How can a small protein grip a surface made mostly of loops? This site, on a probable chorismate pyruvate-lyase from the Alteromonas/Salinimonas group, mixes greasy side chains with charges and exposed backbone. A binder has to cover the nonpolar parts while replacing the hydrogen bonds that polar groups would otherwise make with water.

Target sequence: MELIFPYAHGVQVQWHPAHEVTIDNPVLRHWLLDTGSLTERLQECCNTLTVNRLGQGDAPLYANEKRWLPDNPATRWQVREVLLCAETAPWVFARSVLPQSLVDGELANLGSQPLGKRLFNDERFVRSEFELCEVPAHAFCFHDTAPAQGTLWGRRSRFHLQHDYIIVAEVFLAGSPAYESR

Starting minibinder, 93 residues: SDEKIEIYELEDGISAKYTFPAKEGENYPKIGAFLLRDDDGEEFRVLQYYNEETNKVTLTLPNLSPKILKKFLEDPKKFFKEVKKVILEYLSQ

The predicted pose of the binder on its target:
Amino acid sequence: MELIFPYAHGVQVQWHPAHEVTIDNPVLRHWLLDTGSLTERLQECCNTLTVNRLGQGDAPLYANEKRWLPDNPATRWQVREVLLCAETAPWVFARSVLPQSLVDGELANLGSQPLGKRLFNDERFVRSEFELCEVPAHAFCFHDTAPAQGTLWGRRSRFHLQHDYIIVAEVFLAGSPAYESR
Amino acid sequence: SDEKIEIYELEDGISAKYTFPAKEGENYPKIGAFLLRDDDGEEFRVLQYYNEETNKVTLTLPNLSPKILKKFLEDPKKFFKEVKKVILEYLSQ
């Protein structure tokens, strides 16, 4: 038995273009479709927002990630996974696929900074439309309580700069502002 | 005596939790997440939570595959002890 990679959501997910998905809850729809900085939106809802880096490194990409990326065998990819936590409560799980060249260059000093905020504030990056998914809630139980039934919502987008592509995916966790009613 | 194993049958699959007290000198992060591989090459996930108020650690095996579930059910405590060993080796680096 061996450890092979810091956590990937690992759940087989079906991604759908956001315009094909109906979301009845207006609060949830706002969070999923807001093109602004997620980090800044979350910070407005809590006193202290922190980034817990679960891991970053060489990892296999999912098939649904590869179809969004150029088929260039010379390109090396890093996977970065973090939790955005309000005080101690995890609100968002984020997975990013980053070309090694950006990790070695423009993102070399990223550290524990929120990637989405960095990309949002850089006008050179063009973001795609969102795709949405649902995932089992129990796959994202980052707490010691009994796992919940039901699903959580995730979103992803692709950022493009010249020949570089970045995928950013986020899952809104139980207890986050996205699931507040009214 | 302060250890427990819980198995949850959910609509979307089976999850298991193992709760145990942290030993002196063991430094668990508040939250961890890991991808492990068994000796047959089957991959599975472990979520780790440290409760600072109780000084207890919870390891969660979310959404167990049929192959992993079969091995887990043969000896759940042994399975979790092997998982714990691997995670502690990583955290000690």

The structures and binding outcomes here are all predictions, with no experimental measurements behind them. Each mutant was made from the running best, initially the starting design. Residues belong to the binder unless marked as the target's.

R45F replaced a strand 4 arginine that hydrogen-bonded to the backbone of target H9 and lay against target G10. The mutant ranked far lower and could not be placed reliably on the target. Losing the hydrogen-bond donor probably contributed, though that alone may not explain so large a drop.

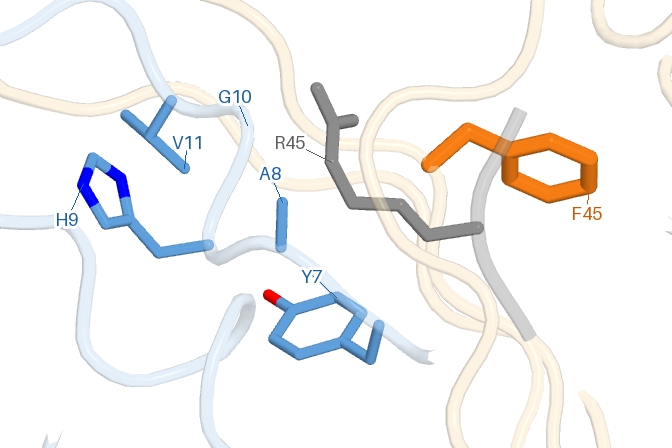
R45F laid onto the earlier pose near target Y7 to V11, with the old side chain gray, the new one orange and target residues blue. Each close-up shows one of several predicted models, with close polar atoms joined by dashes; only those that persist from model to model count as bonds in the text.

F34M changed a strand 3 ring that rested on target L3. The ranking was essentially unchanged, and F34 stayed. Methionine still reached that leucine, suggesting that either nonpolar side chain could serve, although nearby backbone hydrogen bonds to target F5 and Y7 were lost.

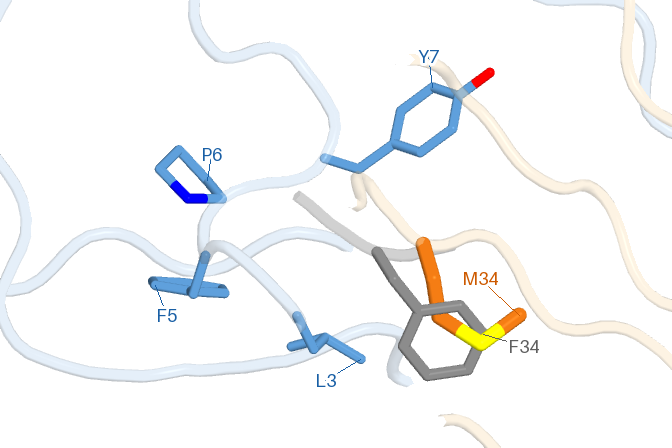
F34M beside target L3, F5, P6 and Y7.

E82K reversed the charge of a helix 2 residue touching target M1. This mutant was expected to be a stronger binder and became the running best. Lysine kept the contact, while R45 gained a hydrogen bond to the backbone of target Y7 and a few contacts around strand 1 lapsed. A positive charge may suit the neighborhood of target E2, but K82 formed no salt bridge with it.

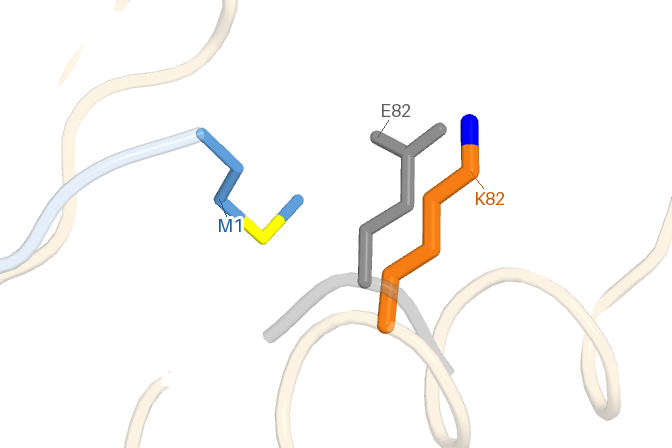
E82K beside target M1.

V86G removed a helix 2 side chain that sat against target M1, E2 and L3. It ranked lower. Glycine only grazed the target, and R37 lost its salt bridge to target E2. Valine probably supplied useful nonpolar bulk, and glycine may also have loosened the helix.

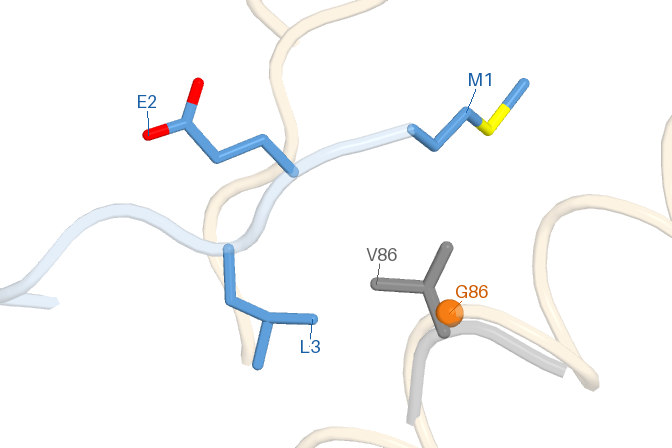
V86G beside target M1, E2 and L3.

R45K exchanged the arginine, now hydrogen-bonded to the backbone of target Y7 and H9, for another positive residue. The mutation was expected to reduce affinity. Lysine touched both residues but bonded only to target H9. Charge alone seemed insufficient: arginine's broad guanidinium group can span separate carbonyls more easily than a single amine can.

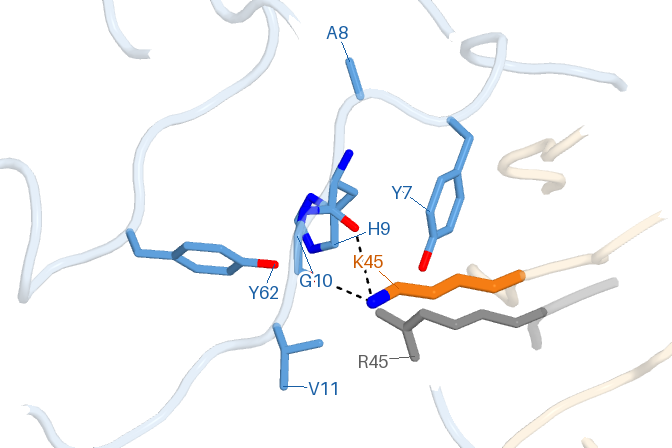
R45K with target Y7 to V11 and Y62.

A33N put an amide on strand 3, where alanine nestled against target Y7, L54 and F142. A weaker binder was expected. Asparagine made a backbone hydrogen bond with target Y7, bonded to target E81 and still touched target F142, but left target L54. The new bonds probably did not repay the cost of burying a polar group in greasy surroundings.

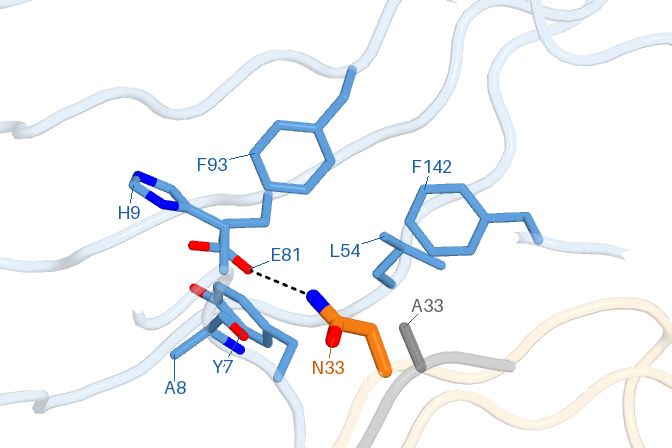
A33N among target Y7, L54, E81 and F142.

R45W placed an indole where arginine bonded to the backbone of target Y7 and H9. It ranked lower than the running best. Tryptophan spread across target Y7, A8, G10 and V11 without either hydrogen bond. Together with the phenylalanine and lysine mutants, this suggested that well-placed donors mattered more here than surface coverage.

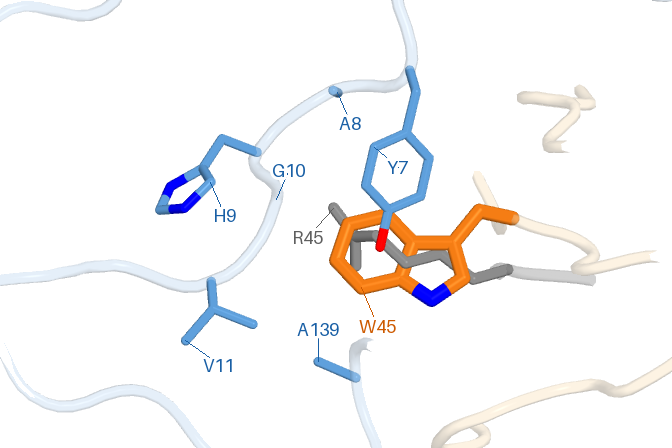
R45W with target Y7 to V11 and A139.

A33P/F34S/R37D/F79Y altered strand 3 and helix 2 together. A33 had touched target Y7, L54 and F142, while F34 met target L3 and F79 met target M1. R37 had lain on target I4 and held target E2 through both backbone pairing and a salt bridge. The combination ranked far lower, and no dependable bound arrangement emerged. Proline can disrupt strand pairing, serine sheds nonpolar surface and aspartate could repel target E2, but no single mutation could be blamed.

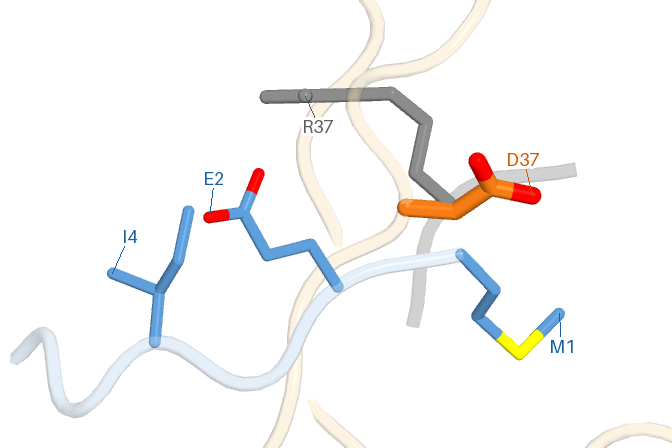
R37D, one of the combined mutations, near target M1, E2 and I4.

D2K/E6N/L36F/E52K changed L36, which touched target M1 and L3 from strand 3, and three acidic residues with no lasting target contact: D2 and E52 in loops and E6 on strand 1. The set was expected to enhance affinity and was carried forward. F36 kept the same partners, the other three still made no steady contact, and the salt bridge from R37 to target E2 disappeared. Fuller packing by the ring or less negative charge facing an acidic target could each have helped; their effects were not separated.

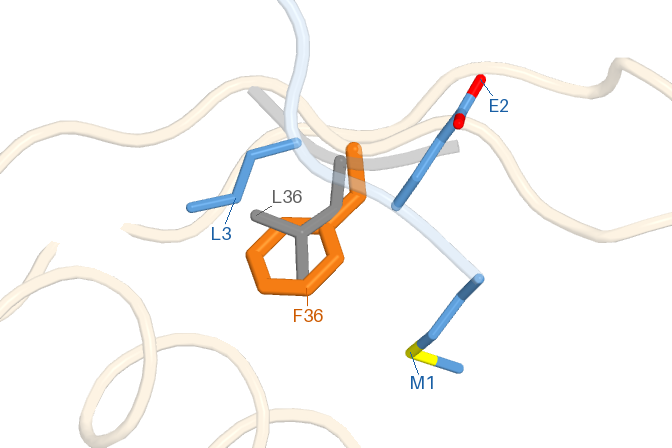
L36F, one of the combined mutations, beside target M1, E2 and L3.

D39R replaced a loop aspartate that hydrogen-bonded to the backbone of target M1. The mutant ranked higher and became the running best, although arginine found no steady partner. Elsewhere, K4 gained a salt bridge and T19 a hydrogen bond to target D144, and K17 bonded to the backbone of target C141. The benefit may have been indirect, through overall charge or a shift in how the binder sat.

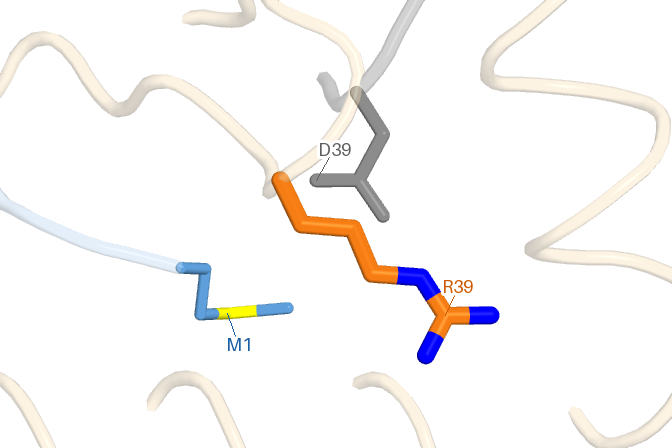
D39R near target M1.

Y8L took away a strand 1 ring that lay on target A146 and P147. The result was expected to be a much weaker binder. Leucine made no lasting contact, and neighboring L10 lost hold of target P147. Aromatic faces stack well against proline, and leucine probably lacked the necessary reach and flatness.

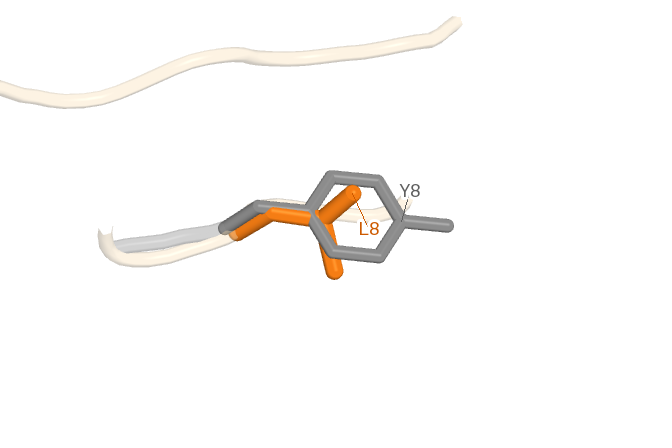
Y8L with the old binder laid onto the new pose and no target residue close enough to draw.

L10Y enlarged a strand 1 residue that touched target H138 and P147. It ranked far lower. Tyrosine kept both partners, reached target Q149 and bonded to the backbone of target P147, but the bonds from K4 and T19 to target D144 and from K17 to target C141 vanished. Accommodating the ring may have pulled the sheet away from more valuable interactions.

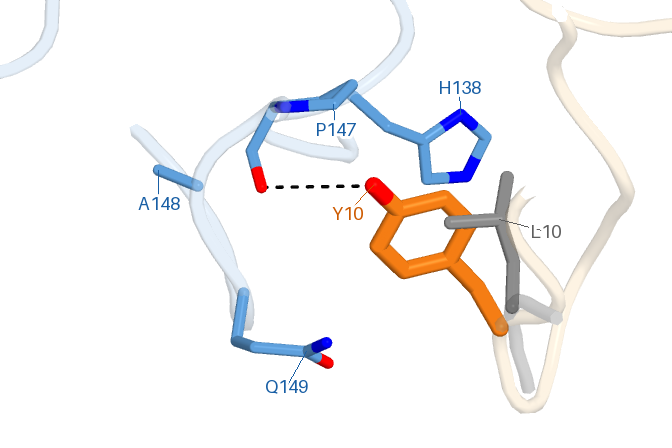
L10Y beside target H138, P147, A148 and Q149.

T19E changed the strand 2 threonine that hydrogen-bonded to target D144. This was expected to reduce affinity sharply. Glutamate scarcely brushed the aspartate, and the K4 salt bridge was lost too. Replacing a hydroxyl donor with a carboxylate most likely set two negative charges against each other.

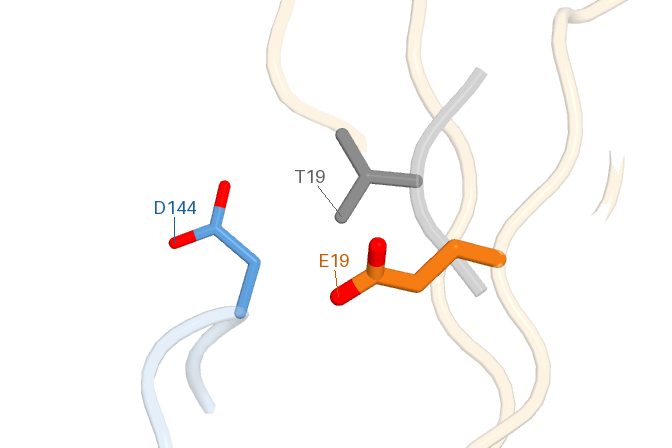
T19E beside target D144.

V46A trimmed a strand 4 residue that had only a glancing contact with target Y7. The mutant ranked much lower. Alanine had no steady partner, and K4 and T19 disengaged from target D144. The local contacts did not explain the size of the drop; valine may have supported the binder's own sheet.

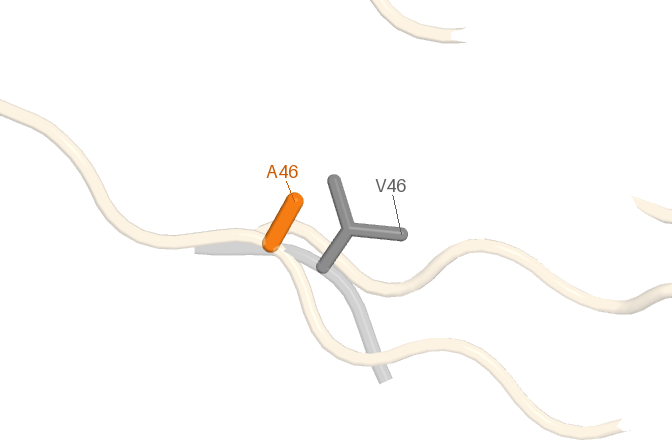
V46A, with no target residue close enough to draw.

Y8F removed just the hydroxyl from the tyrosine on target A146 and P147. The mutation was expected to reduce affinity. Phenylalanine held target P147 but not target A146, and the K4 and T19 bonds to target D144 were again absent. Since leucine had fared worse, both the ring and its hydroxyl appeared to contribute.

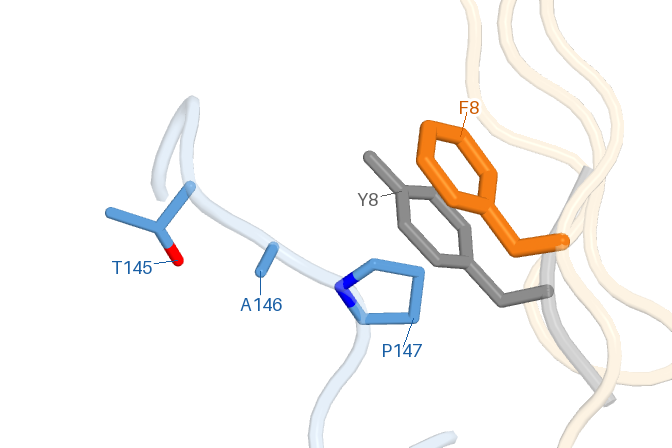
Y8F beside target T145, A146 and P147.

K17R swapped a strand 2 lysine that bonded to the backbone of target C141 and H143 and lay along target T145 and P147. It ranked lower. Arginine bonded instead to the backbone of target H143, D144 and T145, while K4 and T19 lost their bonds to target D144. Lysine's compact tip probably fitted this loop in a way that left those neighbors in place.

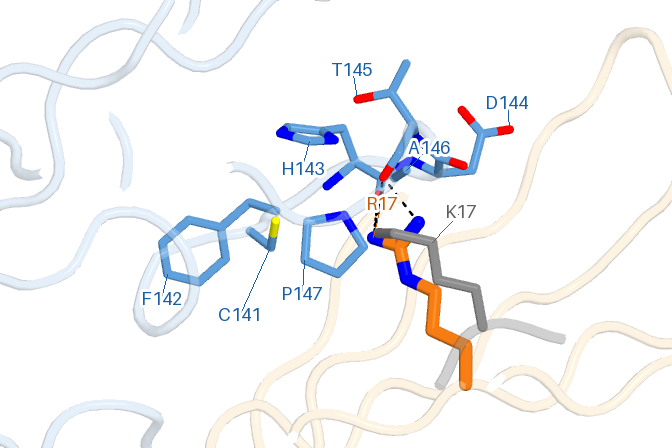
K17R along target C141 to P147.

The best design overall was the D39R mutant, carrying D2K/E6N/L36F/D39R/E52K/E82K relative to the start. It was expected to be a far stronger binder than the starting design, and its interface was modelled with confidence.

Final sequence: SKEKINIYELEDGISAKYTFPAKEGENYPKIGAFLFRDRDGEEFRVLQYYNKETNKVTLTLPNLSPKILKKFLEDPKKFFKKVKKVILEYLSQ

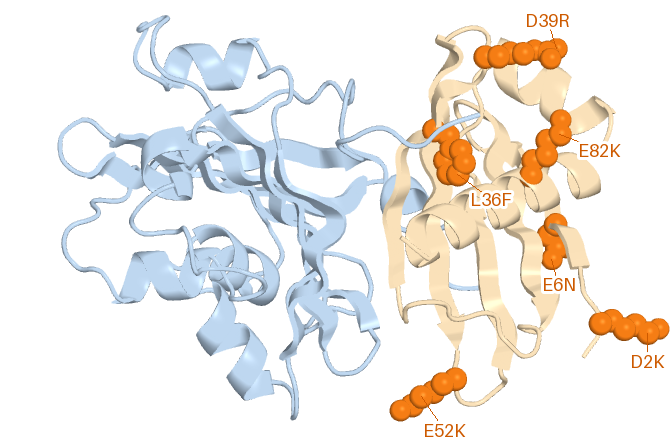
The final complex, with the target pale blue, the binder pale orange and side chains that differ from the start as orange spheres.

The predictions favored a binder that held two stretches of the target together. At the target's N-terminus, L35 and R37 supplied backbone pairing, while nonpolar side chains at 34, 36, 44, 79, 83 and 86 covered target M1 and L3. Alanine was preferred to asparagine at 33, and arginine was the best residue tried at 45. At the target loop from H138 to P147, the preferred residues were tyrosine at 8, leucine at 10 and lysine at 17, with K4 and T19 partnering target D144, and I31, L47 and Y49 covering target F142. The predictions also favored valine at 46 and fewer acidic residues around the periphery. They argued against a negative charge facing target D144, glycine at 86, and larger side chains that gained local contacts at the expense of established hydrogen bonds.